An arginine flanked by two lysines, in a strongly basic loop, is the most distinctive residue of this site on a response regulator transcription factor from Chloroflexota. The binder was an antibody Fv, with residues numbered sequentially along each chain. All structures and effects on binding described here were computed by a prediction model, and none was measured at the bench.

Target sequence: MPATILIVEDHDVVRKSLREWLGAVFPSFDLVEAATGEEAVTLARERPLRAVVMDIGLPQMSGIEATRRIKQAAPATEVVILTIHEGAAYRADATAAGASAYVPKRKMRALLVPTLTALLRTQEESCAAA

Starting design: VH: EVQLVESGGGLIQPGGSLRLSCVVSGFIVELDSMSWIRQAPGKGLEWVSVIYMDGQIYYADSVKGRFTISRDSSQNTLYLQMNSLRAEDTAVYYCARDDDGFNAWGQGTLVTVSS VL: DIQMTQSPSPLSASVGDRVTITCQASQDIGLDVNWYQQKPGKAPKLLIHDTNKLQAGVPSRFSGSGSGTDFTFTISSLQPEDIATYYCQQYDGDSWTFGGGTKVEIK

Computed backbone of the complex, before any changes:
């Protein structure tokens, strides 16, 4: 079964565009979407997720809290925060919640694919069957 | 190939309104964070407003409640509606794309608020 | 708002001089500083992002350094085409603030 990347973003246009872009770059992965933090946590408990691209500014449950819960339930899941927020406090909160990386949306073109590639390659290398 | 072209500046009396346009090409306006930045004659740069790709909007305190940023995907255009204009709003207004910094700017459009 | 205090302003130097411009933030902003060049009658141009990362096509004589509250922009050997006003800009948090600018002139 292909490994799964979950994209968590409440804005439909951004979420669809991320799925299309990442699907083209990572064609061997199954791309799944969630619009809320609650949905993301449920998916992480129901199925193995290799990585999650997580927005902070979600309705109700923040992406920071969703990250915390996902890392508690599935510590091996890599969580990359993708957000408009760039302050040091947000970065510190993301790190404390267990995020694997922090990518500001304004730097998405430069950083998101290299960040995911590095995280996904480490898992592929340890899994010799890749 | 990335181009931004502002228009809509002009001379207006205090209390008046203007709408600035920024037509973009080489990228889709809704898939980037877009800002308005102004520069009063002989002065420095002042950030005015941003609209993020997800639609979130922020304003500088000096314009909050008077200015409205928006965009129209069908025309690939960014707008700044300026109401209740004051003399201190006199400036060249630039639109800029934020992609790891303001790496693309228009030529600017001059707004003069004078009685 | 985070205030950015930029110095010197103005600055006069000779061709070939090492030029240093500093920017001080009113609070710790990590590495969240960009530097812009603006020539008369033109829009600003991004030279350096994230304190020390040069934009493509920017000559290597331009550099940046610093962290926290103190940031430095350097032209290692001033050229005639470097006559411009230079701005620092912070992007920590939900708003952005520019320094007051440093006009660089040739003696």
């Amino acid at each position: 079964m292909p490994a799964t990347i979950l994209i968590v973003e409440d804005h439909d246009v951004v979420r669809k565009s991320l799925r299309e872009w990442l699907g083209a770059v990572f064609p061997s992965f199954d791309l799944v979407e969630a619009a809320t933090g609650e949905e993301a946590v449920t998916l992480a408990r129901e199925r193995p997720l290799r990585a999650v691209v997580m927005d902070i500014g979600l309705p109700q449950m923040s992406g920071i809290e969703a990250t915390r819960r996902i890392k508690q339930a599935a510590p091996a899941t890599e969580v990359v925060i993708l957000t408009i927020h760039e302050g040091a406090a947000y970065r510190a909160d993301a790190t404390a919640a267990g995020a694997s990386a922090y990518v500001p949306k304004r730097k998405m073109r430069a950083l998101l694919v290299p960040t995911l590639t590095a995280l996904l390659r480490t898992q592929e290398e340890s899994c010799a069957a890749a | 190939e990335v181009q931004l072209v502002e228009s809509g500046g002009g001379l207006i009396q205090p209390g008046g309104s203007l709408r600035l346009s920024c037509v973009v090409s080489g990228f889709i306006v809704e898939l980037d964070s877009m800002s308005w930045i102004r520069q009063a004659p002989g002065k420095g740069l002042e950030w005015v407003s941003v609209i993020y790709m997800d639609g979130q909007i922020y304003y500088a305190d000096s314009v909050k409640g008077r200015f409205t940023i928006s965009r129209d995907s069908s025309q690939n255009t960014l707008y700044l509606q300026m109401n209740s204009l004051r003399a201190e709003d006199t400036a060249v207004y630039y639109c800029a794309r934020d992609d790891d910094g303001f790496n693309a700017w228009g030529q600017g459009t001059l707004v003069t608020v004078s009685s | 708002d985070i205030q950015m205090t930029q110095s010197p302003s103005p600055l006069s130097a000779s061709v070939g001089d090492r030029v240093t411009i500093t920017c001080q933030a009113s609070q710790d902003i990590g590495l969240d500083v960009n530097w812009y060049q603006q020539k008369p009658g033109k829009a600003p141009k991004l030279l350096i992002h994230d304190t020390n990362k040069l934009q493509a096509g920017v000559p290597s004589r331009f550099s940046g350094s610093g962290s926290g509250t103190d940031f430095t922009f350097t032209i290692s050997s001033l050229q005639p085409e470097d006559i411009a006003t230079y701005y620092c800009q912070q992007y920590d948090g939900d708003s952005w603030t520019f320094g007051g600018g440093t006009k660089v002139e040739i003696k």

Each round was compared with the baseline, the best design up to that point.

## Round 1

The first substitution was light-chain D50E, in CDR-L2. The starting design had no reliable placement on the target, so the aspartate had no assignable partners. The change was predicted to destabilize the complex, and the longer acid left the placement unresolved.

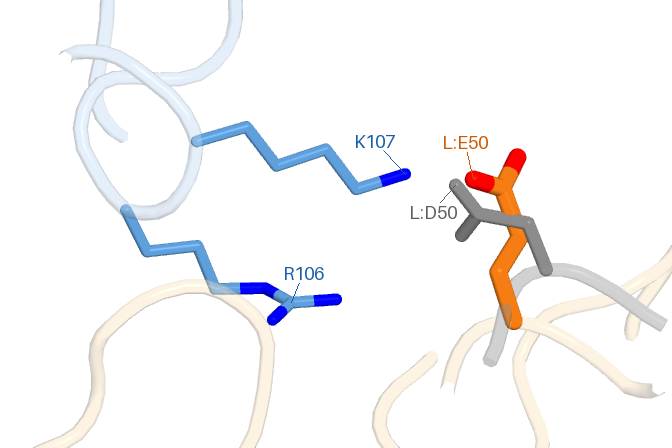
Light-chain D50E with target R106 and K107, showing the old side chain in gray, the new in orange and target residues in blue. These views use one predicted model apiece and draw its polar contacts as dashes; a bond that most other predictions lack is treated as absent in the text.

## Round 2

Heavy-chain L31F/D54N enlarged a hydrophobic residue in CDR-H1 and neutralized an acid in CDR-H2, neither with known contacts. Together they were predicted to destabilize the complex. No definite pose emerged, and their effects could not be separated.

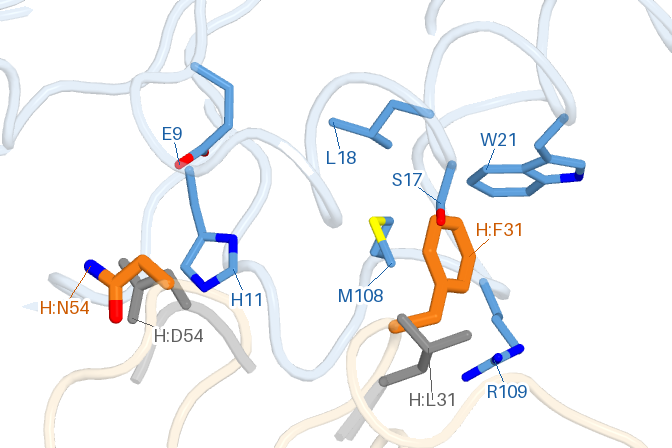
Heavy-chain L31F/D54N with target S17, W21 and R109.

## Round 3

Heavy-chain G101D added an acid to CDR-H3, replacing a glycine of unknown contacts. The model predicted destabilization and again no dependable pose. The loop may have needed glycine's flexibility.

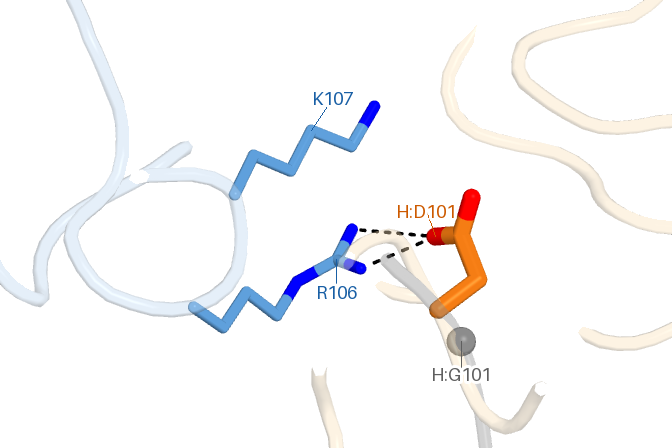
Heavy-chain G101D with target R106 and K107.

## Round 4

Heavy-chain D98Y and light-chain G93H put rings into both CDR3 loops, where no partners could yet be assigned. The pair was predicted to destabilize the complex, with no settled interface to explain why.

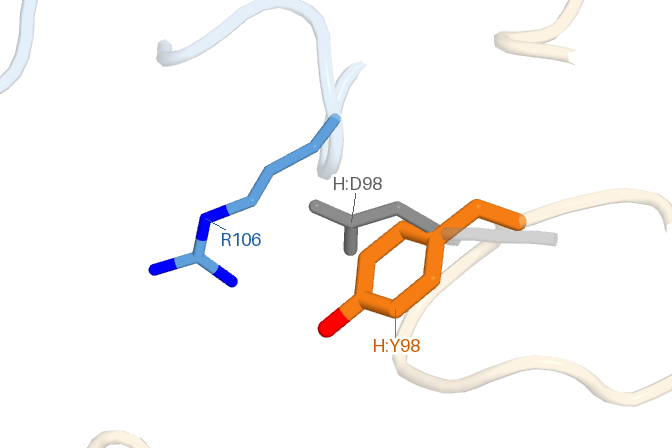
Heavy-chain D98Y with target R106.

## Round 5

Heavy-chain Y58L exchanged a CDR-H2 tyrosine, its contacts undetermined, for a smaller aliphatic residue. Predicted stability was essentially unchanged, and the pose remained uncertain.

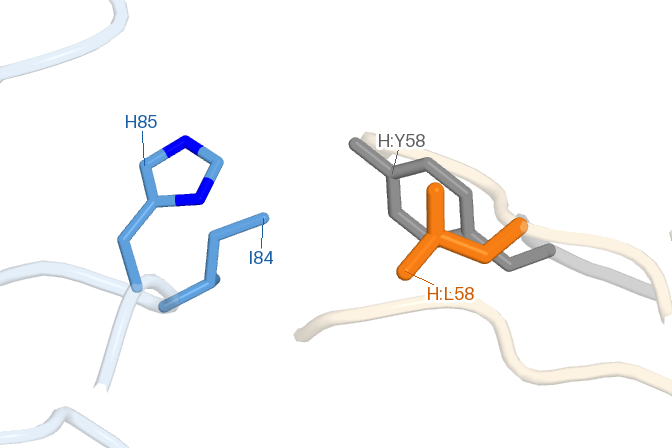
Heavy-chain Y58L with target I84 and H85.

## Round 6

Heavy-chain Y52W enlarged another CDR-H2 aromatic without defined partners. This was predicted neither to stabilize nor to destabilize the complex appreciably. The Fv remained unplaced, and the starting design was still the baseline.

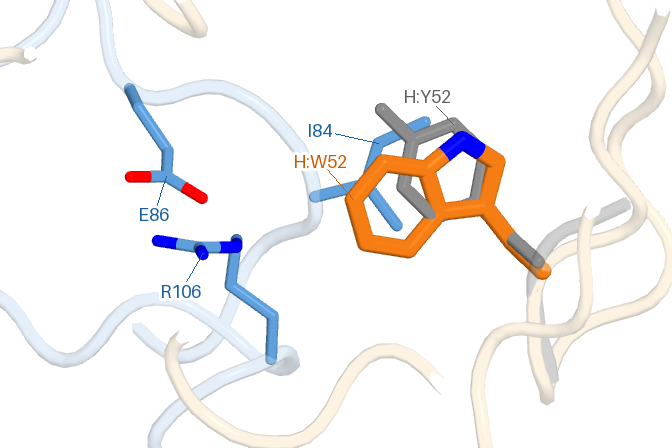
Heavy-chain Y52W with target I84, E86 and R106.

## Round 7

Heavy-chain Q56E turned a CDR-H2 amide with no established contacts into an acid of similar size. It was predicted to stabilize the complex and became the baseline. A credible pose now appeared, with the glutamate resting against target I84. That contact hardly explained the gain, but the added charge may have suited the basic site.

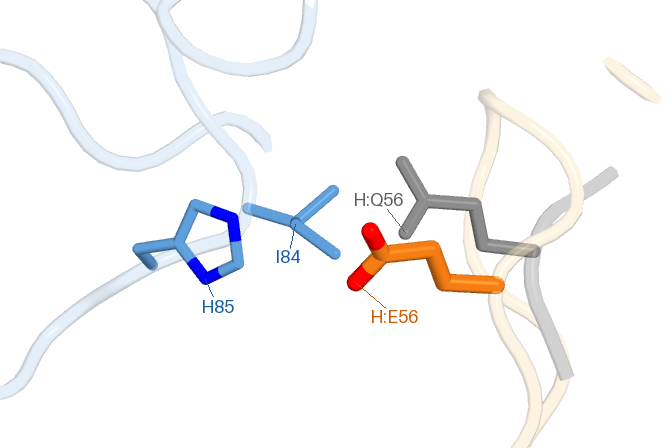
Heavy-chain Q56E with target I84 and H85.

## Round 8

Heavy-chain D100V/G101I made two CDR-H3 positions hydrophobic. D100 had lain against target K107 in a salt bridge and shared a main-chain hydrogen bond with target R106, which G101 grazed. The pair was predicted to destabilize the complex severely, and the defined pose was lost. Removing the salt bridge, crowding the loop, or both could have been responsible.

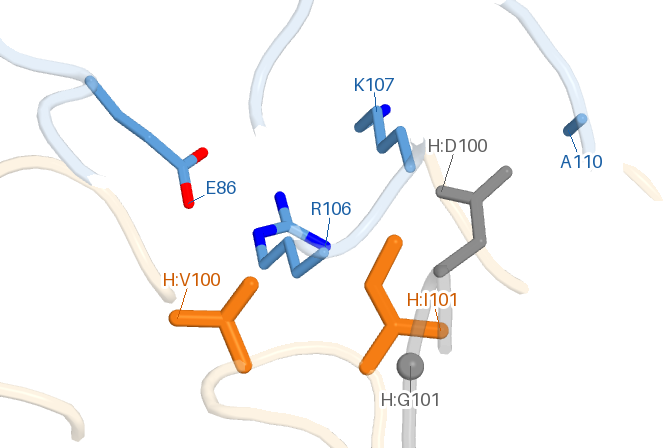
Heavy-chain D100V/G101I laid onto the earlier pose, with target R106 and K107.

## Round 9

Heavy-chain D98G removed a side chain that had pressed against target R106 and formed a salt bridge with it. A large destabilization was predicted, and the Fv could no longer be placed reliably. This single substitution suggested that the charge pair anchored the interface, although glycine may also have loosened the loop.

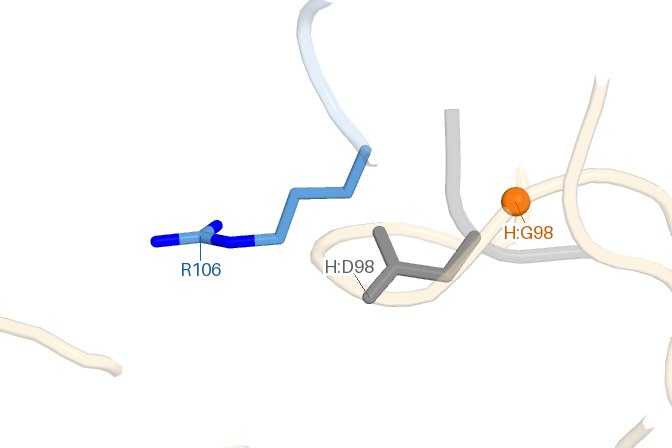
Heavy-chain D98G with target R106.

## Round 10

Heavy-chain D32S/D100K altered two acids, which had formed salt bridges with target R109 and K107, respectively. The complex was predicted to be strongly destabilized, and its pose became indeterminate. Losing both bridges while setting a lysine opposite a lysine was a plausible combined cause.

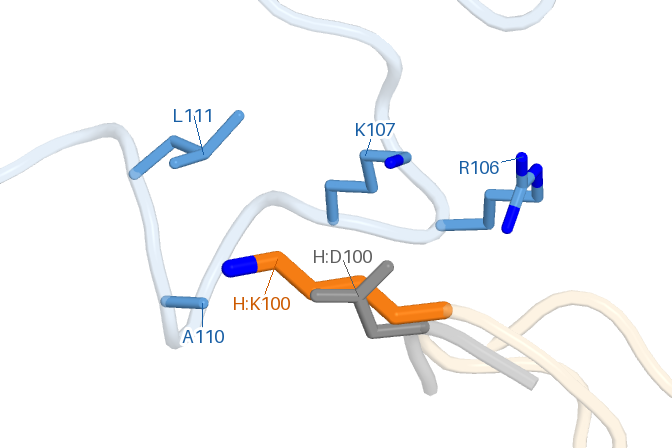
Heavy-chain D100K laid onto the earlier pose, with target R106 and K107.

## Round 11

Light-chain I29D/D92E changed residues in CDR-L1 and CDR-L3 that had made no consistent contact with the target. The pair was predicted to stabilize the complex and joined Q56E in the baseline.

The pose shifted. Light-chain D29 formed a main-chain hydrogen bond with target A88, while light-chain E92 lay against target H85 and hydrogen-bonded to it and to the backbone of E86 and G87. Heavy-chain D54 moved from target I84 to V14 and K105, near the like-charged E9, and heavy-chain L31 and M53 left target S17 and K105, respectively. Glutamate's extra reach may have helped engage the H85 loop, but neither substitution was tested alone.

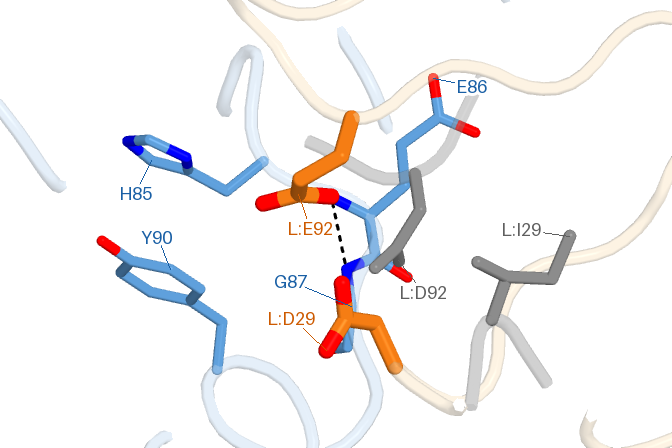
Light-chain I29D/D92E with target H85, E86 and G87, the old binder laid onto the new pose.

## Round 12

Light-chain Y91D replaced a tyrosine that had leaned on target R106 and hydrogen-bonded to it. The predicted effect was about neutral, so the baseline stood. The aspartate kept the contact, with a salt bridge and a backbone hydrogen bond, but the pose moved. Heavy-chain E30 and L31 reached target V13, while heavy-chain D54 left target V14 and K105. These exchanges may have cancelled out.

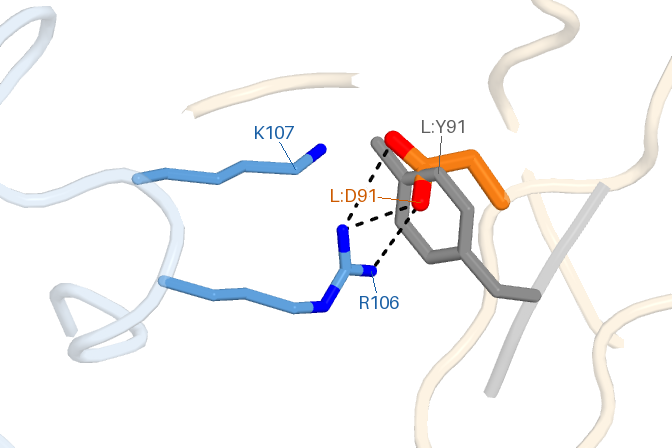
Light-chain Y91D with target R106 and K107, the old binder laid onto the new pose.

## Round 13

Heavy-chain Y52H/D99K replaced a tyrosine lying against target I84 and an aspartate salt-bridged to target R109. Prediction indicated a sharply destabilized complex with no trustworthy pose. Reversing the charge opposite an arginine was a likely cause, though the histidine may have contributed.

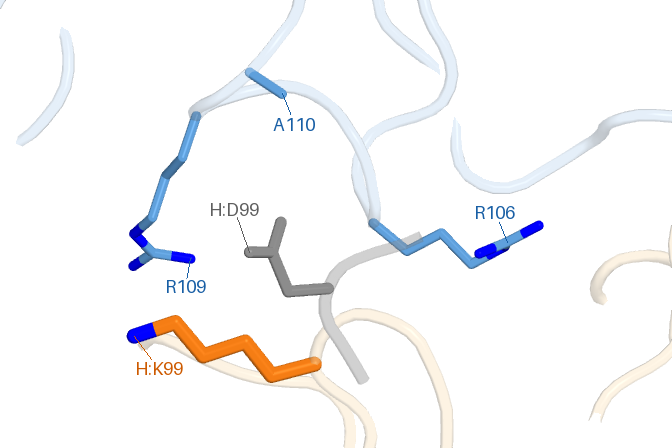
Heavy-chain D99K with target R106 and R109.

## Round 14

Heavy-chain S33E lengthened a CDR-H1 residue that had only brushed target R106. It was predicted to destabilize the complex. The glutamate met target K105 and R106 but formed no salt bridge, so it may have crowded them without compensation.

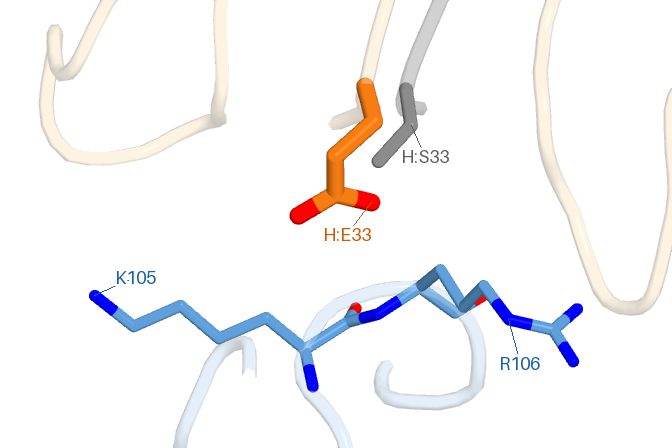
Heavy-chain S33E with target K105 and R106.

## Round 15

Heavy-chain E56M removed an acid that by now sat near the like-charged target D55. The predicted result was destabilization. Methionine lay against target I84, heavy-chain M53 gained target V14 and K105, and heavy-chain D54 lost V14. Since glutamate outperformed both glutamine and methionine, its attraction to the basic site probably outweighed local repulsion.

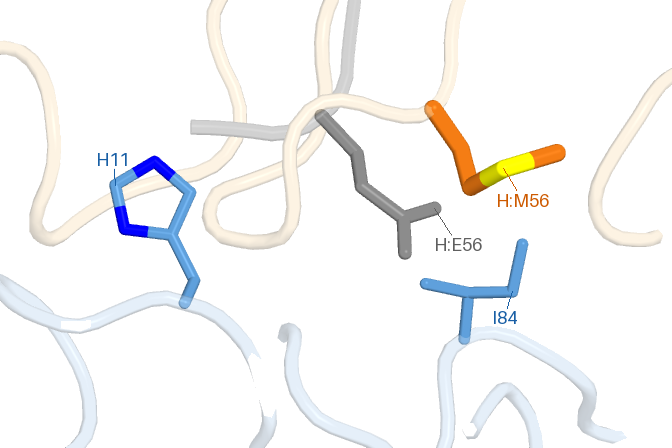
Heavy-chain E56M with target H11 and I84.

## Round 16

Heavy-chain L31N placed a small polar residue where leucine had made only glancing contact with target R109. It was predicted to stabilize the complex greatly and was carried forward.

The asparagine formed a backbone hydrogen bond to R109. Heavy-chain D54 gained contact with target L18 and M108, heavy-chain R97 no longer sat near the like-charged R109, and heavy-chain D100 lost its packing against target K107. Shedding hydrophobic bulk may have let the loop settle better, consistent with round 2, although phenylalanine was never tested alone.

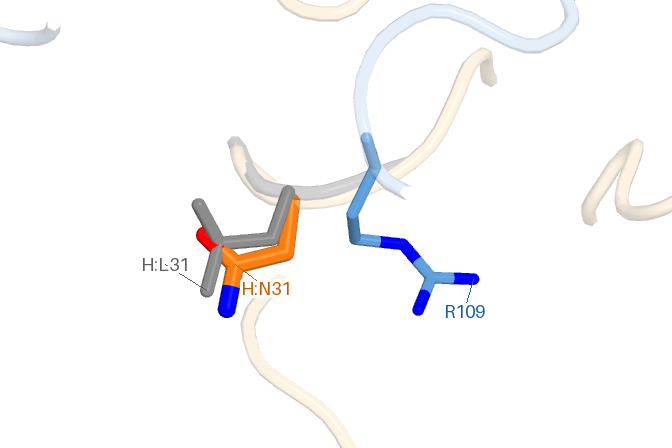
Heavy-chain L31N with target R109, the old binder laid onto the new pose.

## Round 17

Light-chain Y91I replaced the tyrosine, which now touched target E86 and R106 and hydrogen-bonded to the latter. The substitution was predicted to stabilize the complex and was retained. Isoleucine kept only the packing against R106. As aspartate had brought no gain, a compact nonpolar surface against the arginine seemed more useful here than a polar bond.

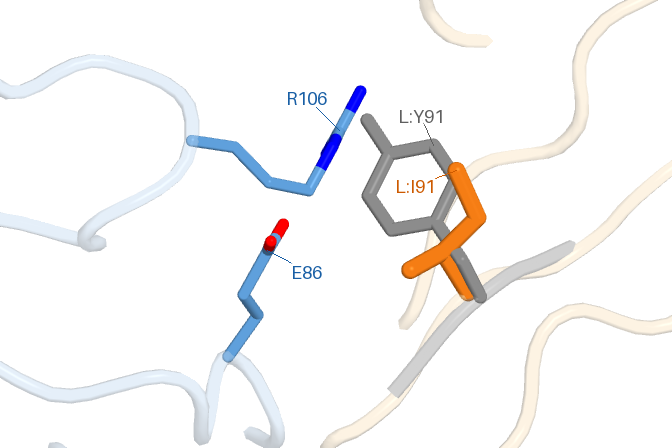
Light-chain Y91I with target E86 and R106.

## What the predictions favored

The best design combined heavy-chain L31N/Q56E with light-chain I29D/Y91I/D92E. It was predicted to form a far more stable complex than the starting design, with a confidently modelled interface.

Final design: VH: EVQLVESGGGLIQPGGSLRLSCVVSGFIVENDSMSWIRQAPGKGLEWVSVIYMDGEIYYADSVKGRFTISRDSSQNTLYLQMNSLRAEDTAVYYCARDDDGFNAWGQGTLVTVSS VL: DIQMTQSPSPLSASVGDRVTITCQASQDDGLDVNWYQQKPGKAPKLLIHDTNKLQAGVPSRFSGSGSGTDFTFTISSLQPEDIATYYCQQIEGDSWTFGGGTKVEIK

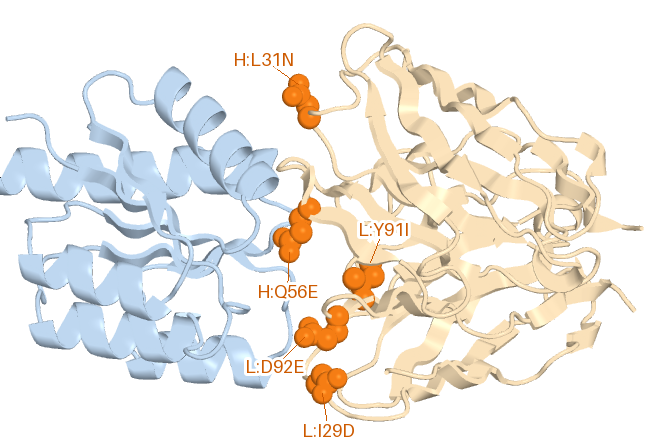
The final complex, with the target in pale blue, the binder in pale orange and side chains that differ from the start as orange spheres.

Above all, the predictions favored acids facing the target's basic stretch. Heavy-chain D54 and E56 paired with target K105, despite the nearby target acids E9 and D55. Heavy-chain D98 paired with target R106, D100 with K107, and both D32 and D99 with R109. Single substitutions supported the acids at 56 and 98, while evidence for the others came from paired changes and modelled contacts.

Nonpolar and aromatic side chains surrounded these bridges. Light-chain I91 and W96 and heavy-chain Y52 lay against target R106, heavy-chain Y52 and Y58 covered target I84, and heavy-chain M53 met target W21, M108 and R109. Elsewhere the model preferred a small polar residue at heavy-chain 31 and hydrogen bonds from light-chain D29, E92 and G93 to the target segment from I84 to A88.

The changes to avoid, by these predictions, were those that removed or reversed the bridging acids, or enlarged heavy-chain S33 or G101. Extra negative charge was not enough in itself, and appeared to help only where the side chain also fitted.